The starting design is a 64-residue minibinder that lays two helices against a mostly helical surface of its target, a YdhG-like domain-containing protein from Bacteroidota.

Target sequence: MKPAENYILQQPEPYKTILLQLQVLIENTFQEIELKYKYRIPFYYYKGKPFCYLNASHKRQFVDVGIVKGGEIQIHKECLVTEKRKKMASLRYKTIEDIKAEILIEVLKNAASFY

Starting binder sequence: MRNMTGEELEEGFKLLEYLTLLYIIFLKVKKEFAKIGSPDAKQIVANILKSIARIARRIAKIFA

In silico complex, binder last:
């Protein structure tokens, strides 16, 4: 079993189901995307470069989609969380119902356009 | 079914759980994307089926 797959299956609900839906959407939107395991979390590489990562934060009670070029995204900016990061931005999901598949895909495609 | 190690059985079970959840999510995503109807949405749904097939082949190798 791949380390990133094992990470996802070991998460408690609701994080396991959120992570699986994110994986399904991300991996099936892009053909040149590769799931790796870096920094103890699932980490997607697009065209051989770091693209986004998935992190279940039990303490903060959400799944974090950290987008490496998230600061360059021009759409759906109201959905993005930057905090103190200059180049990165996050999408964050507390429940499965928080995932709006079309918004996620549009945001990630916009980010991918900078690769 | 051939004699399997405990490790092989556990791997197969984890992959079966993974496949089951992927299929459930596929049905949800397919239903949502049917409303869109674009060629891009159709390609995404087709890609999910290919991912499911890849997982199924990994399981088949374990139980071969």
């Amino acid at each position: 079993m791949k380390p990133a797959e094992n990470y996802i299956l070991q998460q408690p609900e609701p994080y396991k189901t959120i992570l699986l839906q994110l994986q399904v959407l991300i991996e099936n939107t892009f053909q040149e995307i590769e799931l790796k395991y870096k920094y103890r979390i699932p980490f997607y590489y697009y065209k051989g470069k770091p693209f986004c990562y998935l992190n279940a934060s039990h303490k903060r009670q959400f799944v974090d989609v950290g987008i490496v070029k998230g600061g360059e995204i021009q759409i759906h900016k109201e959905c993005l969380v930057t905090e103190k990061r200059k180049k990165m931005a996050s999408l964050r999901y507390k429940t499965i119902e928080d995932i709006k598949a079309e918004i996620l895909i549009e945001v990630l495609k916009n980010a991918a356009s900078f690769y | 079914m051939r004699n399997m190690t405990g490790e092989e059985l556990e791997e197969g079970f984890k992959l079966l759980e993974y496949l089951t959840l992927l299929y459930i999510i596929f049905l949800k995503v397919k239903k949502e994307f049917a409303k869109i109807g674009s060629p891009d949405a159709k390609q995404i749904v087709a890609n999910i089926l290919k991912s499911i097939a890849r997982i199924a082949r990994r399981i088949a190798k374990i139980f071969a």

The binder's first helix runs from target Met1 and Leu9, across Leu20 and Val24, to Ala101 and Ile105. Its second helix gathers around target Asn28 and forms salt bridges with target Lys109 and Glu5. All structures and effects described here are unverified predictions, computed rather than measured. Each variant is made from the baseline, the best design so far, and compared with it.

Arginine in place of binder Tyr18, with phenylalanine in place of Ile44, greatly weakens predicted binding. Tyr18 lies against target Met1, Glu5, Leu9 and Leu20 and hydrogen-bonds to Gln23, while binder Ile44 meets target Asn28. The variant has no reliable placement. A flexible, charged side chain may suit the ring's largely nonpolar surroundings poorly, although either replacement could be responsible.

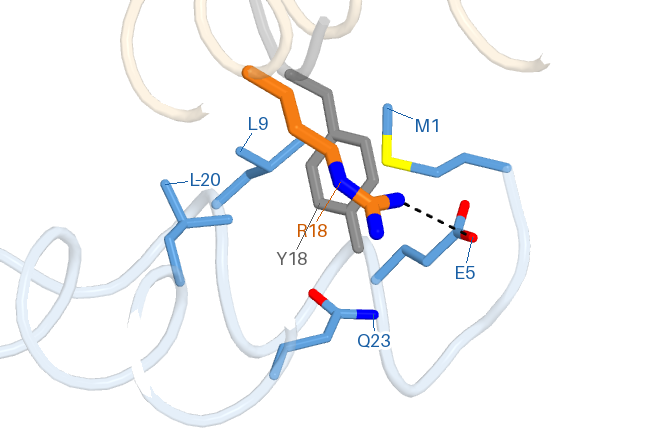
Arginine (orange) in place of binder Tyr18 (gray), with target Met1, Glu5, Leu9, Leu20 and Gln23 (blue). Here and below, any dashes link polar atoms that lie close in one sampled model; only those that persist from model to model count as bonds in the text.

Next to the baseline, the variant with aspartate in place of Glu11 and tyrosine in place of Phe33 is predicted to bind about equally well. Glu11 hydrogen-bonds to the backbone of target Met1, and Phe33 covers target Ala101 and Ile105, whereas neither successor holds a contact. The binder shifts, and new contacts, including binder Ile52 with target Val24, may compensate.

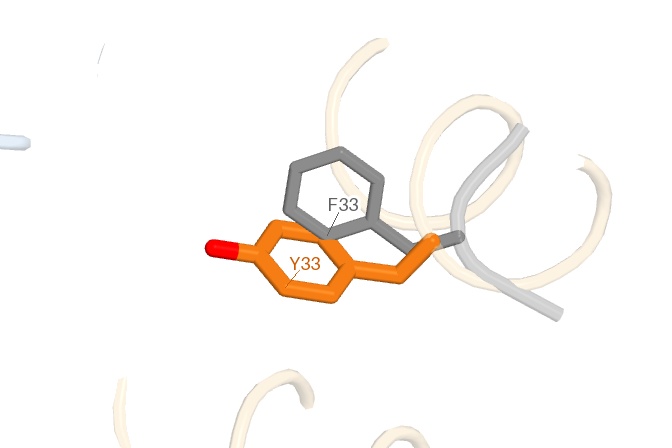
Tyrosine in place of binder Phe33, with the old binder laid onto the new pose.

With valine in place of Glu11 and tryptophan in place of Ile25, modelled engagement of the target wanes sharply. Ile25 sits among target Leu20, Gln21 and Val24, and no dependable complex emerges for the variant. The broad indole may fit poorly there, but valine also cannot make the hydrogen bond to target Met1.

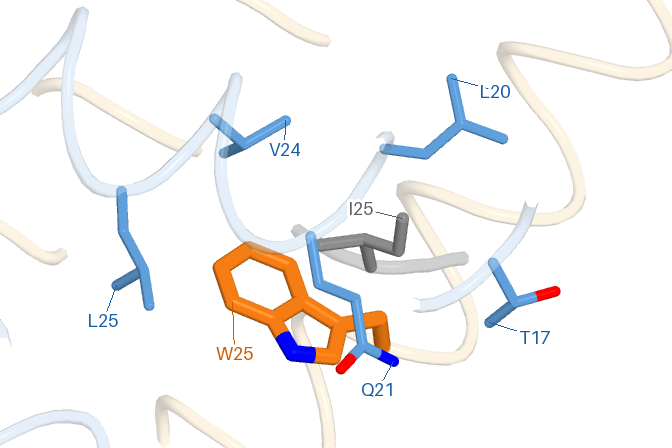
Tryptophan in place of binder Ile25, near target Leu20, Gln21 and Val24.

Given aspartate in place of Glu11 and arginine in place of Ile48, affinity is expected to fall steeply. Ile48, on the second helix, rests on target Val24 and Asn28, and the variant's position is uncertain. Since Asp11 is tolerated in an earlier pairing, a long, charged side chain at position 48 is the likelier difficulty.

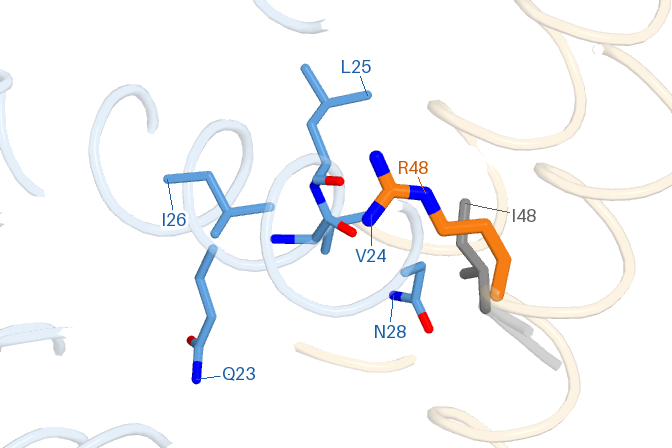
Arginine in place of binder Ile48, laid onto the earlier design's pose, near target Val24 and Asn28.

The binder with asparagine in place of Tyr18 and leucine in place of Glu32 is a far weaker predicted hit than the baseline. Glu32 only grazes target Ala101, whereas Tyr18 reaches from target Met1 to Leu20. The variant cannot be placed with confidence, but a short amide probably cannot cover the surface that the ring does.

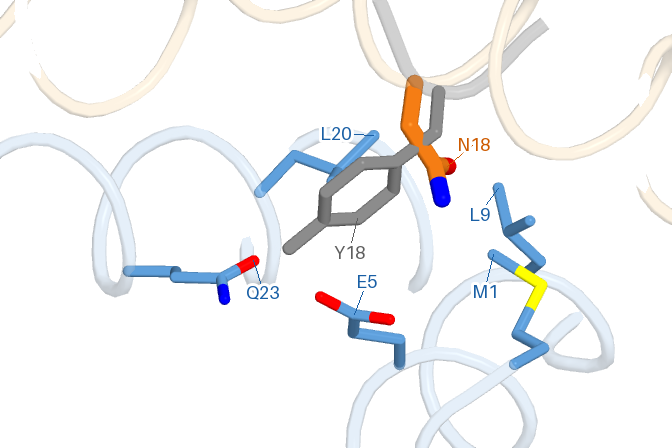
Asparagine in place of binder Tyr18, laid onto the earlier design's pose, near target Met1, Leu9, Leu20 and Gln23.

Asparagine in place of Phe26, with methionine in place of Ile44, greatly improves predicted binding. Phe26 has no lasting contact, but Asn26 touches target Val24 and hydrogen-bonds to target Asn28. Where Ile44 simply leans on that asparagine, Met44 bonds to it through the binder backbone and reaches target Thr29 and Ile105. Binder Leu22 also gains target Leu20 and Gln23. A compact amide and a flexible nonpolar chain may let the helices settle closer, though their shares are not separated. Both replacements enter the baseline.

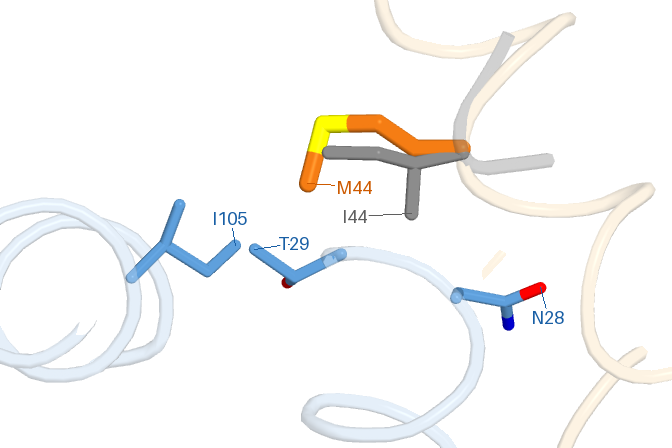
Methionine in place of binder Ile44, with target Asn28, Thr29 and Ile105.

Next to this baseline, the variant with methionine in place of Leu21 and asparagine in place of Ile48 is predicted to bind far worse. Met21 keeps target Leu20 and adds Lys16. Ile48 lies against target Val24, Glu27 and Asn28, but Asn48 merely brushes the last, and binder Met44 loses its backbone hydrogen bond. As with arginine, this suggests that position 48 prefers nonpolar bulk.

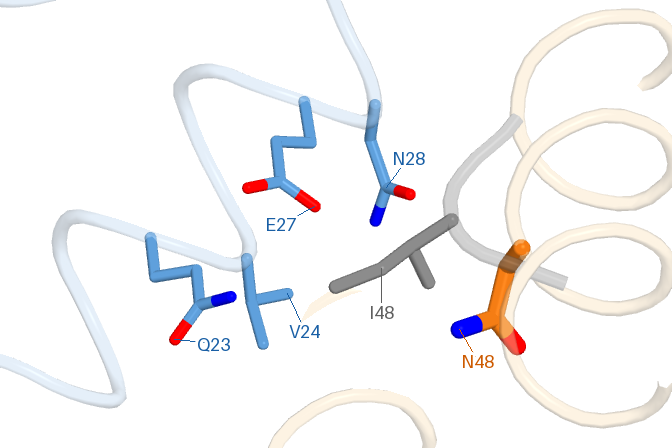
Asparagine in place of binder Ile48, with target Gln23, Val24, Glu27 and Asn28.

With alanine in place of Lys14 and arginine in place of Tyr18, computed engagement drops sharply. Lys14 lies along target Met1 and Leu9, one helical turn from the tyrosine, and the variant finds no convincing arrangement. Replacing Tyr18 fares badly with each different partner, which implicates the loss of its ring.

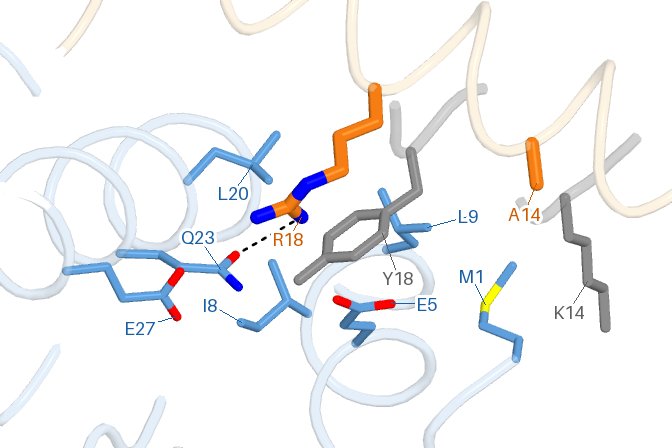
Arginine in place of binder Tyr18 and alanine in place of Lys14, near target Met1, Leu9, Leu20 and Gln23.

Given arginine in place of Lys28 and glycine in place of Lys30, affinity is expected to rise substantially. Neither first-helix position holds the target steadily, before or after. Elsewhere, binder Tyr18 gains target Ile8, binder Ser51 hydrogen-bonds to target Asn28, and binder Val29 trades target Leu25 for Gln21, while some contacts with target Met1 lapse. The effect may be indirect, as these exchanges do not clearly explain it. Both replacements are carried forward.

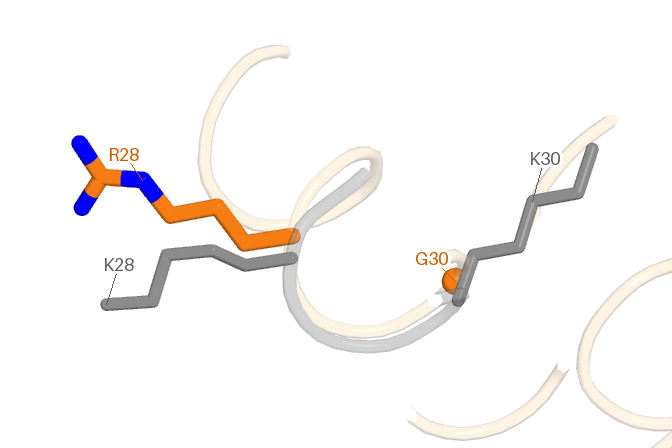
Arginine in place of binder Lys28 and glycine in place of Lys30.

The binder with threonine in place of Ile25 and leucine in place of Val29 is a predicted hit comparable to the new baseline. Threonine, branched like isoleucine, retains target Leu20, Gln21 and Val24. The longer Leu29 adds target Leu25, while binder Phe33 loses target Ala101, so gains and losses may cancel.

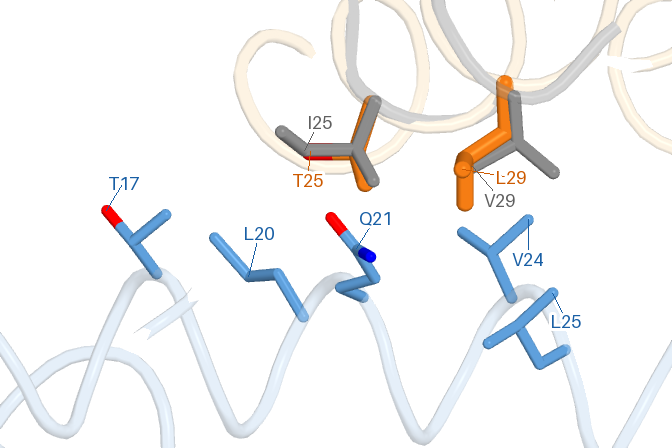
Threonine in place of binder Ile25 and leucine in place of Val29, near target Leu20, Gln21, Val24 and Leu25.

Aspartate in place of Glu11, with glutamate in place of Ile25, has essentially no effect on predicted binding. Glu11 only skims target Met1 in this baseline, so its shortening costs little contact. Glu25 keeps isoleucine's partners and adds a hydrogen bond to target Gln21, a polar neighbor that may help accommodate the charge.

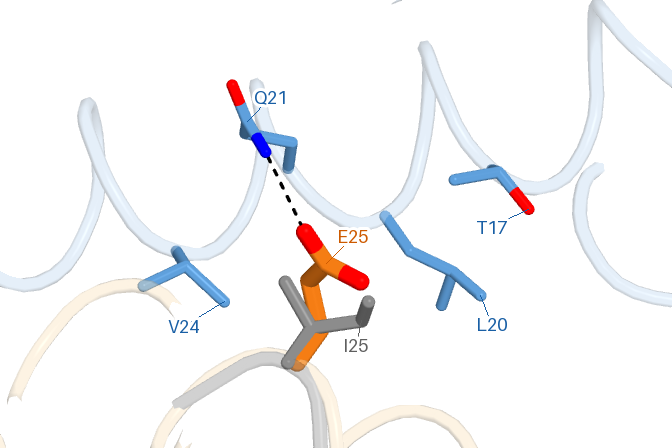
Glutamate in place of binder Ile25, with target Thr17, Leu20, Gln21 and Val24.

Next to the baseline, the variant with alanine in place of Lys14 and glutamate in place of Arg58 is modelled to bind about as well. Alanine scarcely reaches target Leu9, on which the lysine rests, and Glu58 gives up the salt bridge to target Glu5. Both contacts appear dispensable, though binder Glu11 regains its bond to target Met1 and may compensate.

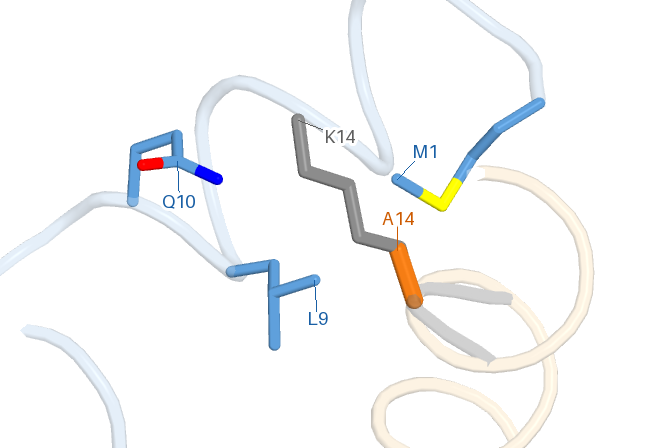
Alanine in place of binder Lys14, with target Met1, Leu9 and Gln10.

With leucine in place of Val29 and lysine in place of Arg58, predicted engagement wanes greatly. Leu29 again adds target Leu25, Lys58 lacks the bridge to target Glu5, and binder Tyr18 loses target Ile8. The contacts leave so large a drop unexplained, since other variants tolerate Leu29 or the loss of that bridge.

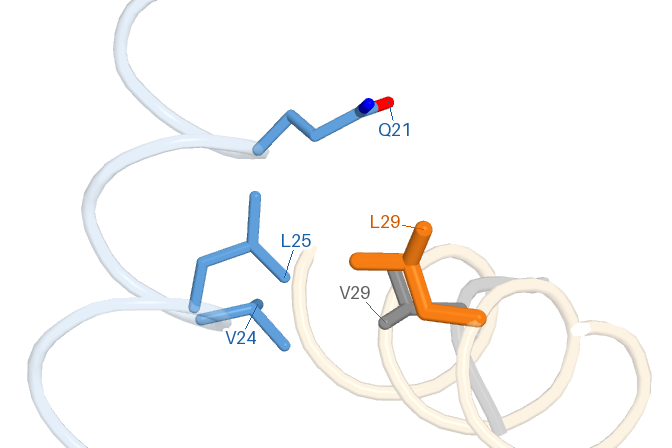
Leucine in place of binder Val29, with target Gln21, Val24 and Leu25.

Given tyrosine in place of Ile25 and glutamate in place of Asn47, affinity is expected to stay roughly level. Tyr25 keeps target Leu20 but leaves Gln21 and Val24 to hydrogen-bond with target Thr17, so size alone seems not to be a barrier here. Glu47 still touches target Asn28 but loses the bond to its backbone, plausibly because a carboxylate cannot donate one.

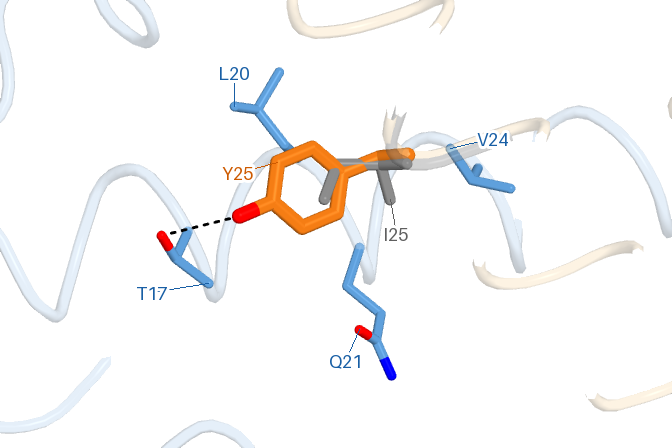
Tyrosine in place of binder Ile25, with target Thr17, Leu20, Gln21 and Val24.

The binder with leucine in place of Val29 and lysine in place of Arg54 is a computed hit on a par with the baseline. Neither side chain at position 54 engages the target consistently. Leu29 once more reaches target Leu25 as binder Phe33 parts from target Ala101, with no evident net benefit.

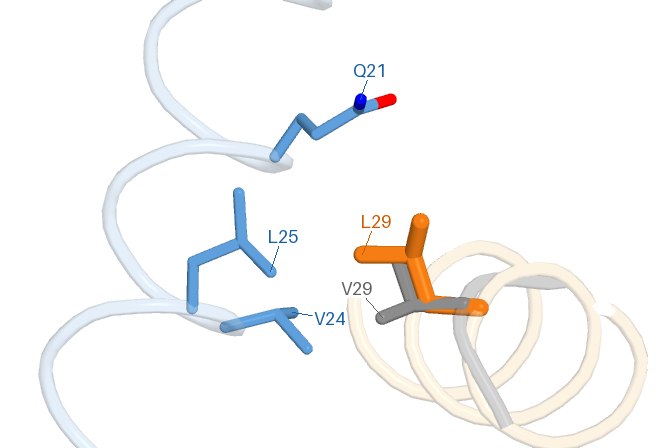
Leucine in place of binder Val29, beside target Gln21, Val24 and Leu25.

Tyrosine in place of Leu15, with asparagine in place of Arg58, leaves predicted binding about the same. Like the leucine, Tyr15 rests on target Met1, a loop residue that may accept either shape. Asn58 forgoes the salt bridge to target Glu5, again suggesting that it is optional.

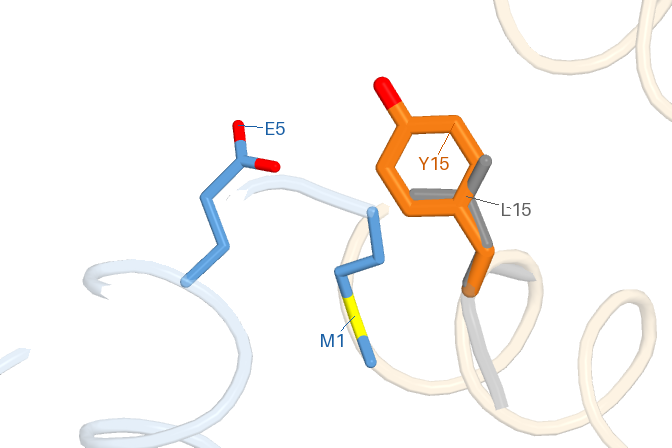
Tyrosine in place of binder Leu15, with target Met1 and Glu5.

The best design of the series carries asparagine in place of Phe26, arginine in place of Lys28, glycine in place of Lys30 and methionine in place of Ile44. Its interface is modelled with confidence, and it is predicted to bind far better than the start.

Final binder sequence: MRNMTGEELEEGFKLLEYLTLLYIINLRVGKEFAKIGSPDAKQMVANILKSIARIARRIAKIFA

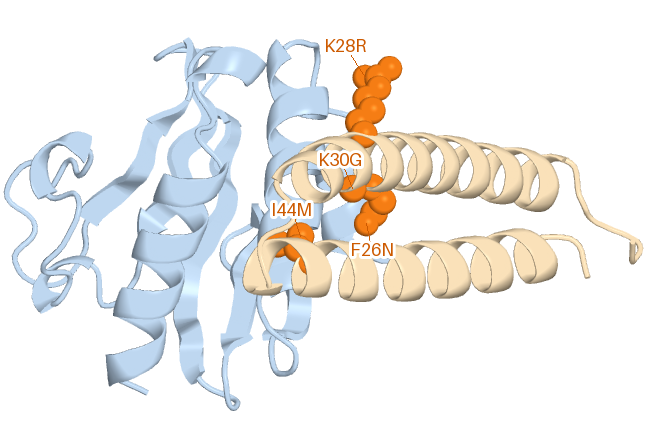
The whole final complex, with the target pale blue, the binder pale orange and the side chains that differ from the start as orange spheres.

The predictions favor a binder that covers the nonpolar surface of target Met1, Leu9, Leu20 and Val24 and surrounds target Asn28 with hydrogen bonds. Because replacements come in pairs, individual roles are inferred. The apparent anchors are binder Tyr18, whose ring supplies packing and a polar tip for target Gln23, and the nonpolar Ile48. A small amide at binder position 26 is favored together with methionine at 44, as is arginine at 28 together with glycine at 30.

Binder position 25 accepts isoleucine, threonine, glutamate or tyrosine, and positions 11, 14, 15, 33 and 47 allow some variation. The predictions argue against arginine or asparagine at 18 or 48, tryptophan at 25 combined with valine at 11, and leucine at 29 combined with lysine at 58.